The surface covered by this nanobody was a helix and a neighbouring strand, with their flanking loops, on a CRISPR-associated protein from Bacillaceae. All structures and binding effects described here were computed, and none was measured.

Target sequence: MKMFVILSHKLSEIQIQEINQRFKIDDIVYLPDSLQKIWSNIPASGEWQEDFLREIKNWLSKQLKKGDKLIVQGEFGATFCLVQWLKKRGYVVYYATTERKVIEEQLKDGTIRTNRIFQHVNFREYPAG

Starting nanobody: EVQLLESGGGEVQPGGSLRLSCAASGFAVSDGLMSWYRQAPGKQREWVSYITSSGETFYAESVKGRFTISRDNAKNTLYLQMSSLRAEDTAVYYCAKVVLIPMPDGSLRIAFVWGQGTLVTVKP

Computed backbone of the complex, before any changes:
């Protein structure tokens, strides 16, 4: 059983541990570099093209086996299309939830610097809609 | 080459303590997340604890407050200090390290490298 990861970035250490602990999966697969470039560079101009995800879908069709799970998150249109395509084929698809945290740092001159970070909480299954 | 060697297992009475060691080679124990797992007879391997590259520690609920994960960078060794041991803690204990494996099709796989394990037996 594998977890396929289709994200704009690599998993954090804590995310990898959740996949192993919660799903009992220790085989995690990223896209080949050429397909990762497609996922990370969905064109911002023009209308959605049906063939944007063709190569990714073809690769997934060859790699996916019954019971494999996926994490999919990226450009909103691409994510919607790919998640819909996967769920129609009976796969369970997840996204990462985060919560905003504010970190304050007092500098030597007494001023306060505020940083906002998004901390991973867990993976959540995409709803049926 | 990433290699892990667990030691320190043995027999202990209920309520007793044991310290497990995991000697690492091929990488520094501080370079990434390291973890302890255990497998009781007839059961699936379960997670026990991990320590992140920054030193933050996390524990399974069943061991929280009784087990402490730590590392010694000078000895390149991961530790699991176990106390208040119970019969249900009986298992083979493994340390683990995550590695990236390039595949022939250009994809990357994340895999866990495991040691051979060390047996902990808590007498009934």
């Amino acid at each position: 059983m594998k977890m396929f990861v289709i994200l704009s970035h690599k998993l954090s250490e804590i995310q990898i541990q959740e996949i192993n602990q919660r799903f009992k999966i220790d085989d995690i697969v990223y896209l080949p570099d050429s397909l990762q470039k497609i996922w990370s560079n969905i064109p911002a101009s023009g209308e959605w093209q049906e063939d944007f995800l063709r190569e990714i879908k073809n690769w997934l069709s060859k790699q996916l086996k019954k019971g494999d799970k996926l994490i999919v998150q990226g450009e909103f249109g691409a994510t919607f299309c790919l998640v819909q395509w996967l769920k129609k084929r009976g796969y369970v698809v997840y996204y990462a939830t985060t919560e905003r945290k504010v970190i304050e740092e007092q500098l030597k001159d007494g001023t306060i610097r505020t940083n906002r970070i998004f901390q991973h909480v867990n993976f959540r299954e995409y709803p049926a809609g | 080459e990433v290699q892990l060697l667990e030691s320190g297992g043995g027999e202990v009475q209920p309520g007793g303590s044991l310290r497990l060691s995991c000697a690492a080679s091929g990488f520094a124990v501080s370079d990434g997340l390291m973890s302890w797992y255990r497998q009781a007879p007839g059961k699936q391997r379960e997670w026990v604890s991990y320590i992140t590259s920054s030193g933050e520690t996390f524990y399974a609920e069943s061991v929280k407050g009784r087990f402490t994960i730590s590392r010694d960078n000078a000895k390149n060794t991961l530790y699991l200090q176990m106390s208040s041991l119970r019969a249900e803690d009986t298992a083979v204990y493994y340390c683990a390290k995550v590695v990236l494996i390039p595949m022939p099709d250009g994809s990357l796989r994340i895999a866990f490298v495991w040691g051979q394990g060390t047996l902990v037996t808590v007498k009934p």

Residues were numbered sequentially along each chain, not by an antibody scheme. At the start, the binder's CDR1, CDR2 and framework met the target helix at E13, Q17, N20 and Q21, while CDR3 paired its backbone with target I28 and Y30. Each mutant was compared with the template, the best design up to that point.

The first swap was R to Y at position 109 in CDR3, where the arginine had formed a salt bridge with target D27. Computed binding went down sharply. The mutant could not be placed reliably on the target, so losing the D27 contact was only a tentative explanation.

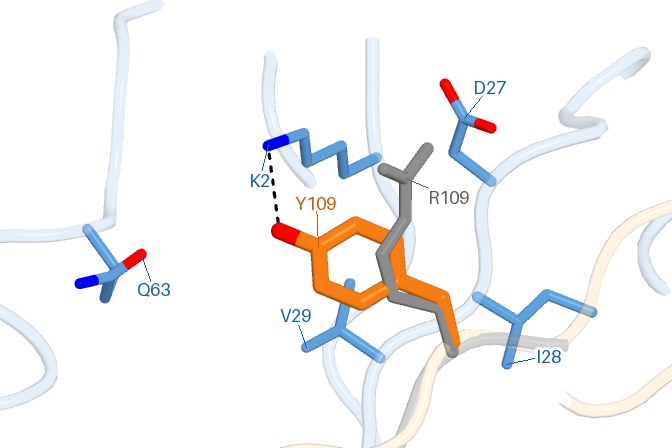
R to Y at binder position 109, with the old side chain in gray, the new one in orange, and target K2, D27, I28, V29 and Q63 in blue. Only one of the repeated predictions is pictured each time, with dashes for its possible hydrogen bonds; the description keeps to bonds found in a majority of the models.

In CDR2, T to I at position 52 replaced a threonine that only grazed target E13. This was a far better predicted binder and became the template. I52 rested against target E13 and I14, while binder L33 reached target I16 and binder S35 gained a hydrogen bond to target Q17. The larger, nonpolar side chain probably covered this end of the helix more fully.

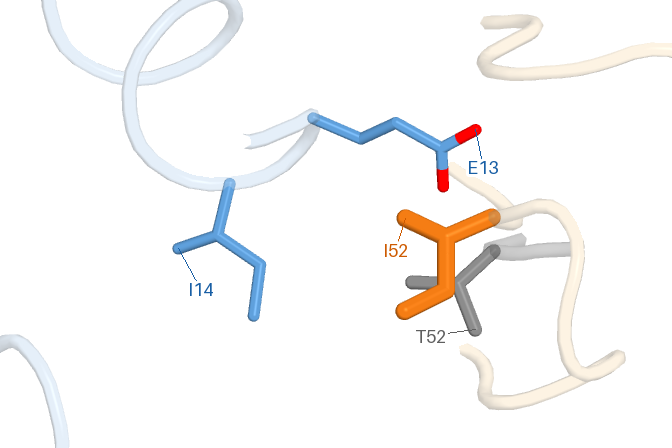
T to I at binder position 52, beside target E13 and I14.

L to Y at position 108 changed a CDR3 residue that lay against target Y30 and shared a backbone hydrogen bond with it. Predicted binding was essentially unchanged, and the template stayed. Y108 still touched Y30, but the pose shifted and its backbone bonded to target I28 instead. New contacts with target K2 and Q119 may have offset hydrogen bonds lost along the helix.

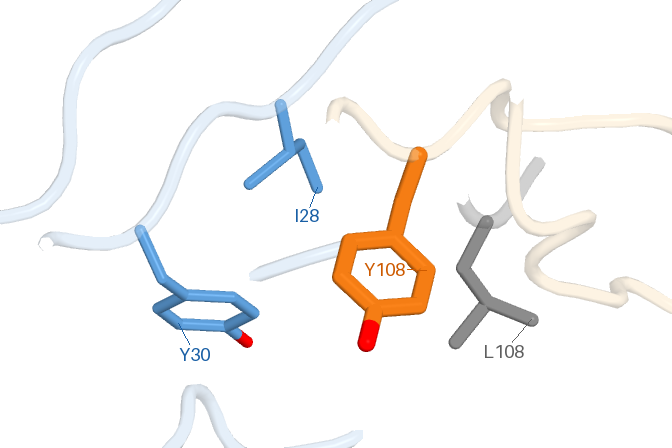
L to Y at binder position 108, with target I28 and Y30 and the old binder overlaid on the new pose.

R to Y at position 109 was repeated on the I52 template, where the arginine paired with target D27 and touched V29. The swap was again expected to reduce affinity greatly. Y109 kept V29 and hydrogen-bonded to target K2 but left D27, and binder F112 lost target D26. Disengagement from these two acidic residues was the likely cost.

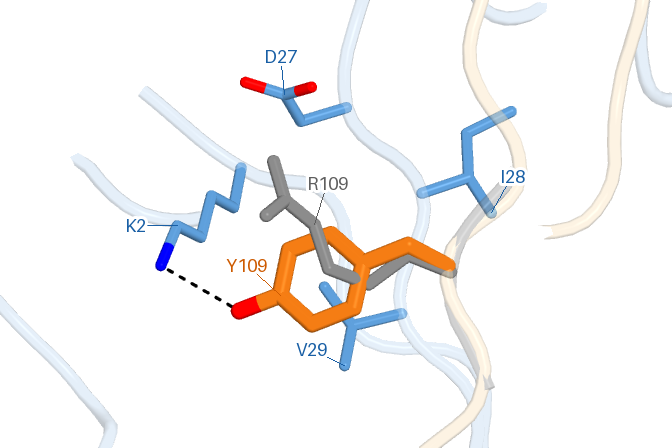
R to Y at binder position 109, among target K2, D27, I28 and V29.

F to W at position 58 enlarged a CDR2 ring that sat against target I14. Predicted binding was reduced, and the swap was dropped. W58 still met I14, but binder L33 lost target I16 and Q17, and binder S35 lost its bond to Q17. The bulkier ring may have eased CDR1 away from the helix.

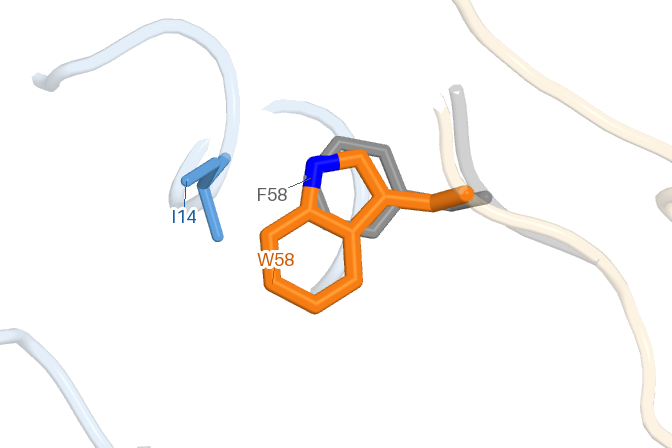
F to W at binder position 58, next to target I14.

In CDR1, S to D at position 35 replaced a serine hydrogen-bonded to target Q17. The mutant was a poorer predicted binder and was set aside. D35 bonded to Q17 too, but binder Y37 no longer did. A carboxylate, which is costly to remove from water, probably suited this neutral network less well than a hydroxyl.

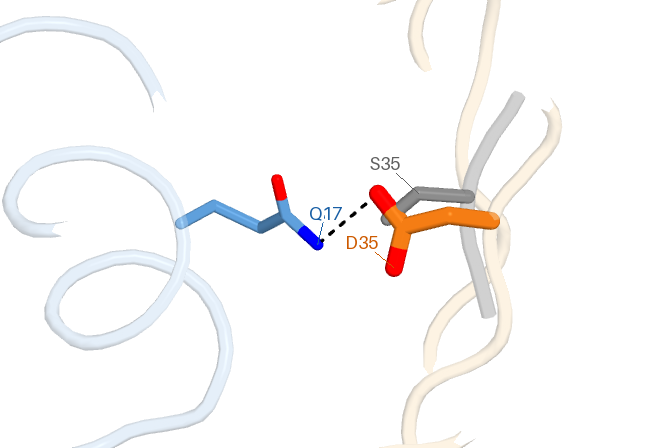
S to D at binder position 35, with target Q17.

D to S at position 105 removed a CDR3 carboxylate that hydrogen-bonded to target W59. Computed binding held about level, leaving the template in place. S105 only brushed target K2 in a shifted pose, which exchanged several helix contacts for others, including a bond from binder E56 to target Q119. The W59 bond appeared dispensable.

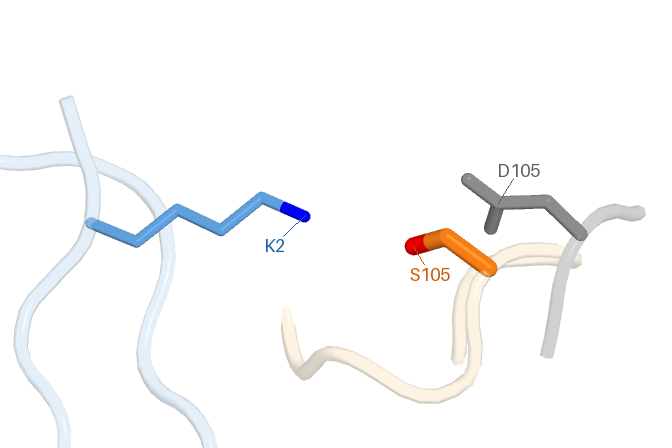
D to S at binder position 105, with target K2 and the old binder superposed on the new pose.

R to K at position 109 kept the charge of a residue that contacted target D27 and V29. Predicted affinity hardly moved, so arginine remained. The pose shifted, and K109 formed its salt bridge with target D26. Either aspartate could apparently serve as a polar partner.

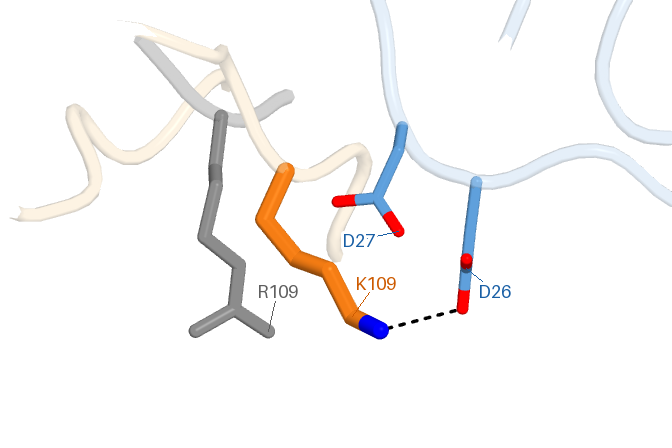
R to K at binder position 109, with target D26 and D27 and the old binder overlaid on the new pose.

One mutant combined Y to G at position 50 in CDR2 with I to L at position 110 in CDR3. The tyrosine had leaned on target Q17, and the isoleucine on target I16, I28 and Y30. Predicted binding was about the same, and neither swap was kept. L110 preserved those contacts and the backbone bond to I28. G50 scarcely reached Q17, which lost its bonds to binder S35 and Y37, but binder W47 and F58 now touched it, perhaps compensating.

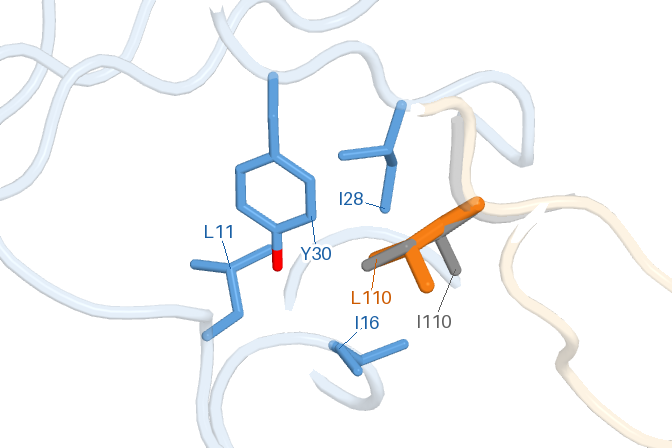
I to L at binder position 110, among target L11, I16, I28 and Y30.

S to G at position 107 removed a CDR3 side chain that rested on target P32. No clear change in computed binding followed, and the template stood. G107 skimmed target L31, P32 and D33, while binder D105 traded target W59 for P32. The serine side chain seemed to contribute little.

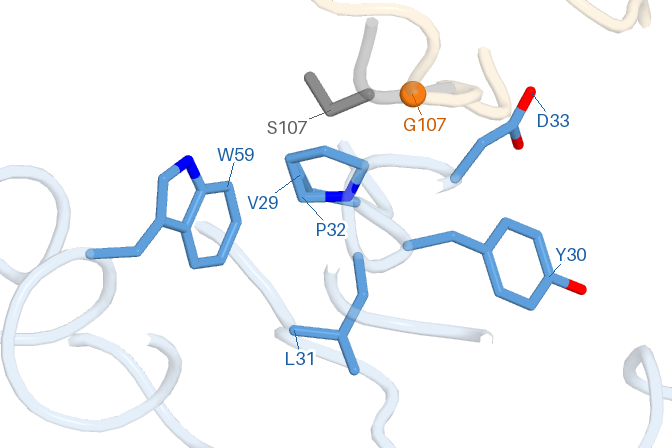
S to G at binder position 107, near target L31, P32, D33 and W59.

I to V at position 110 shortened the side chain lodged among target I16, I28 and Y30. The mutant was a comparable predicted binder, and isoleucine stayed. V110 retained those neighbours and the backbone bond, although binder S35 lost its bond to target Q17. This hydrophobic patch seemed tolerant of small differences in aliphatic shape.

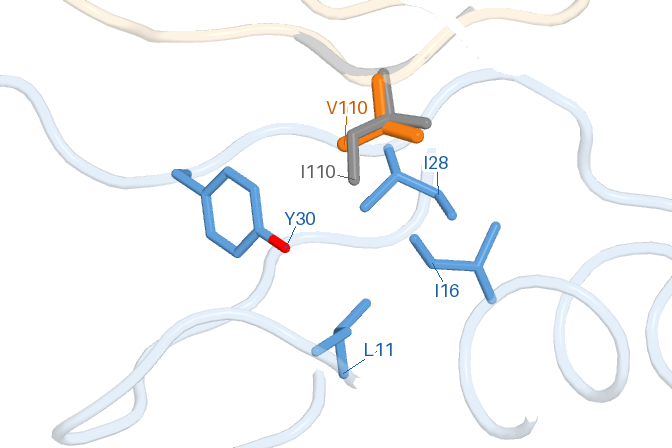
I to V at binder position 110, with target L11, I16, I28 and Y30.

A to K at position 111 lengthened a CDR3 residue that had made only faint contact with target D26. Predicted binding was improved, and the mutant became the template. K111 formed a salt bridge with target D27, binder F112 gained a backbone hydrogen bond with D26, and binder S107 touched target W59. Matching the acidic surface probably also helped extend the backbone pairing.

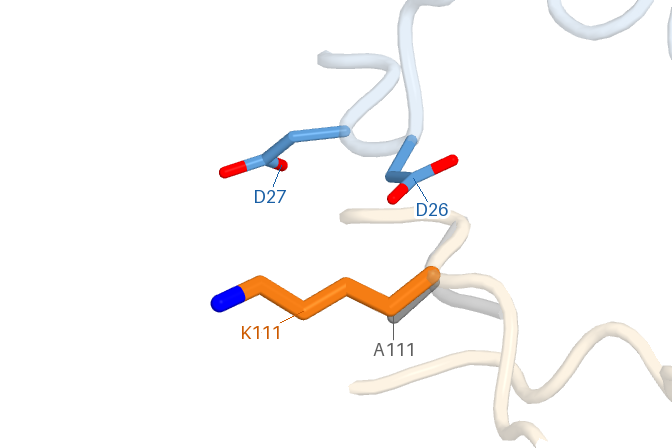
A to K at binder position 111, beside target D26 and D27.

Next came R to H at position 109. In this template the arginine contacted target D27 and V29 but also lay close to the positive charge of target K2. Computed binding went up, and histidine was carried forward. H109 kept both contacts, with a hydrogen bond to D27 replacing the salt bridge. A mostly neutral ring likely eased the repulsion from K2, while binder K111 still supplied a countercharge for D27.

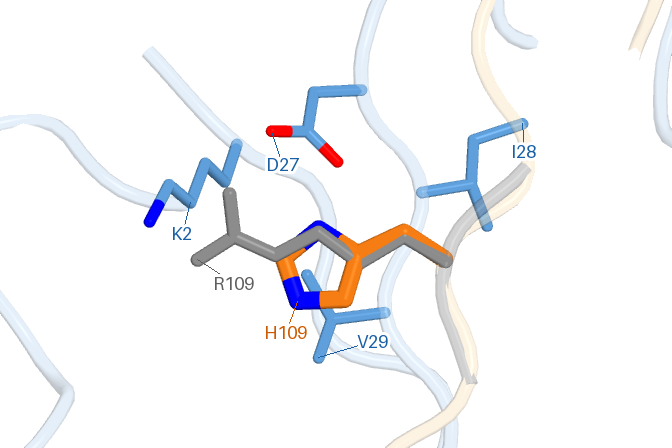
R to H at binder position 109, among target K2, D27, I28 and V29.

K to R at position 111 exchanged the residue salt-bridged to target D27. Predicted binding was effectively unchanged, so lysine was retained. R111 made the same bridge, suggesting that a long, positive side chain mattered more than its exact shape.

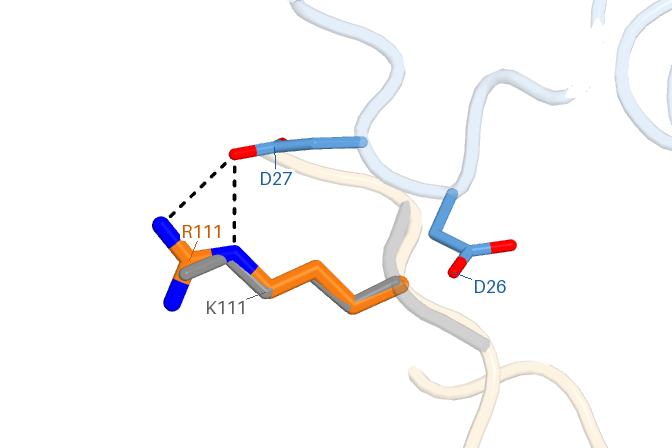
K to R at binder position 111, with target D26 and D27.

I to E at position 52 came together with H to A at position 109. The isoleucine had touched target E13, and the histidine target D27 and V29. The result was a far poorer predicted binder and was discarded. In a shifted pose, E52 had no lasting partner and A109 hardly reached target D26 and D27. Repulsion from E13 and the missing D27 bond were both plausible causes, but could not be separated.

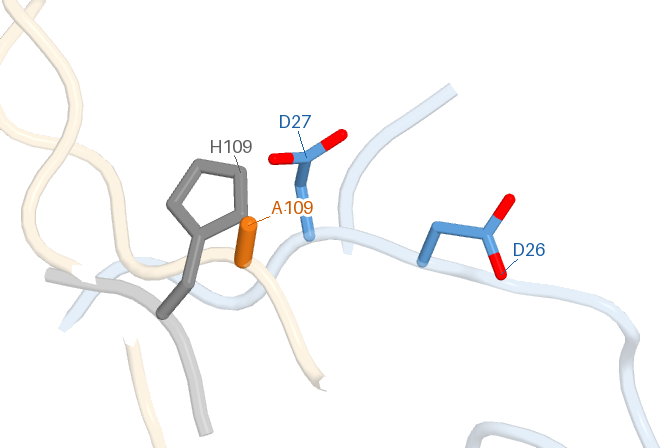
H to A at binder position 109, with target D26 and D27 and the old binder superposed on the new pose.

I to K at position 52 was paired with F to K at position 112 in CDR3. The isoleucine had met target E13, while the phenylalanine covered target I16, N20 and D26 and bonded to the D26 backbone. Computed binding went down steeply, and the template stayed. K52 still touched E13, but K112 kept only N20, and CDR1 lost contacts with the helix. Removing the ring may have hurt, though neither swap was tested alone.

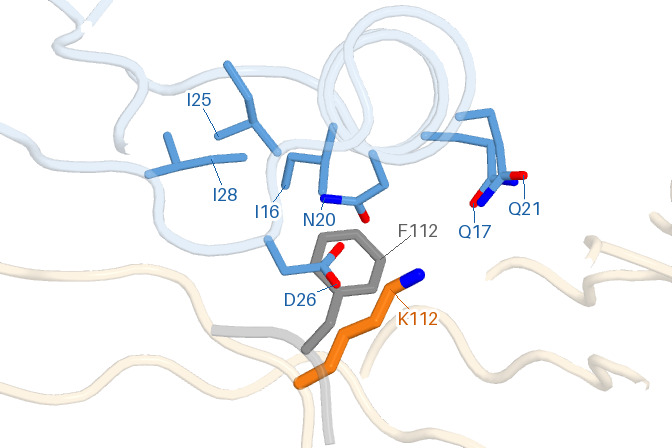
F to K at binder position 112, with target residues including I16, N20 and D26.

Within CDR3, V to A at position 98 accompanied D to T at position 105. The valine had only brushed target I16, whereas the aspartate hydrogen-bonded to target W59 and Q63. The pair was expected to enhance affinity, and both swaps entered the template. A98 remained at the fringe of I16, T105 had no stable target contact, and binder S107 lost W59. Binder H109 also sat less closely against target D27. The contacts did not explain the gain, and neither swap could be credited individually.

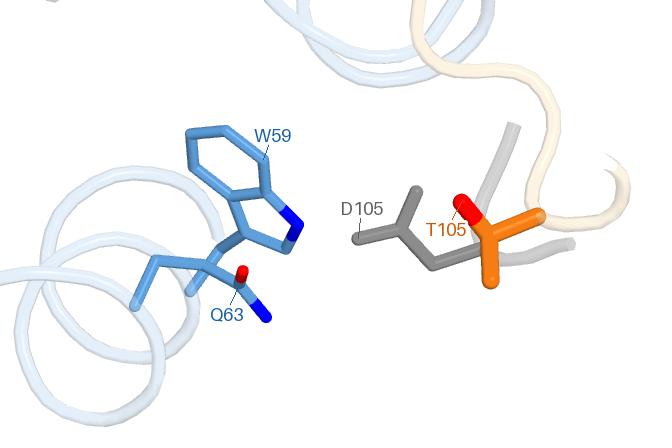
D to T at binder position 105, with target W59 and Q63.

F to H at position 112 altered the ring that lay across target I16, N20 and D26. Predicted binding was greatly reduced, and phenylalanine stayed. The pose shifted, leaving H112 in glancing contact with target N20 and Q21 and without the backbone bond to D26. Binder S35 and Y37 also lost bonds to the helix. A smaller, polar ring probably could not anchor CDR3 between helix and strand.

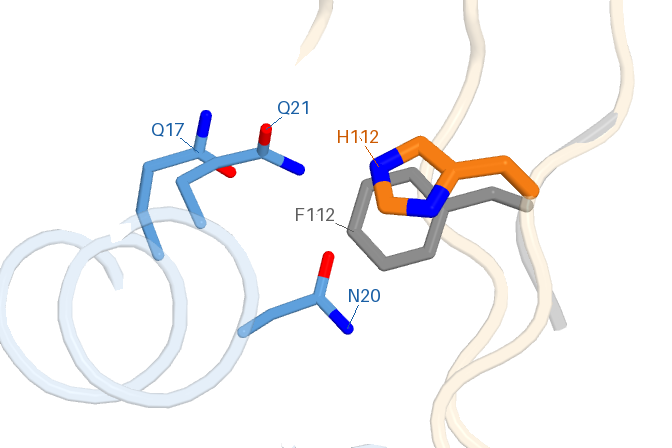
F to H at binder position 112, with target Q17, N20 and Q21 and the old binder overlaid on the new pose.

The best design overall carried T to I at position 52, V to A at position 98, D to T at position 105, R to H at position 109 and A to K at position 111. It was a far better predicted binder than the starting nanobody, and its interface was modelled with confidence.

Final nanobody: EVQLLESGGGEVQPGGSLRLSCAASGFAVSDGLMSWYRQAPGKQREWVSYIISSGETFYAESVKGRFTISRDNAKNTLYLQMSSLRAEDTAVYYCAKAVLIPMPTGSLHIKFVWGQGTLVTVKP

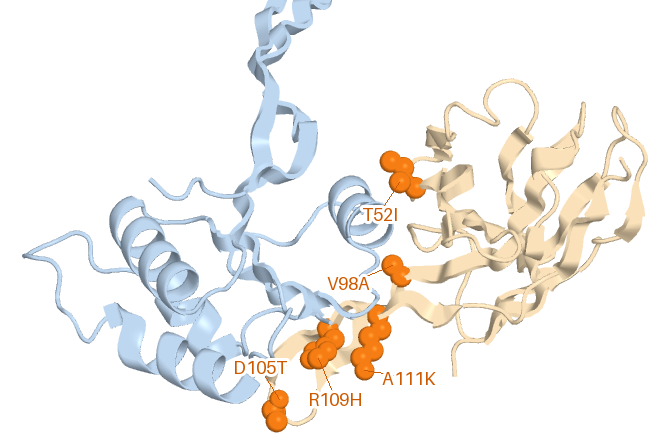
The whole final complex, with the target in pale blue, the binder in pale orange and the side chains that differ from the start as orange spheres.

Along the target helix, the predictions favored nonpolar isoleucine at binder position 52, phenylalanine over tryptophan at 58, and serine over aspartate at 35. These accompanied binder L33, Y37 and S53, which held the helix between target E13 and Q21.

Along the target strand, they favored backbone pairing through binder positions 108, 110 and 112, with an aliphatic side chain at 110 and phenylalanine at 112. Target D27 was best served by lysine or arginine at binder position 111, together with a hydrogen-bonding histidine at 109, near target K2. Binder positions 105, 107 and 108 tolerated the side chains tried, and alanine at 98 with threonine at 105 was supported only as a pair. The predictions argued most strongly against tyrosine at 109, histidine at 112, and the double swaps that put a charge at 52 while removing the ring at 109 or 112.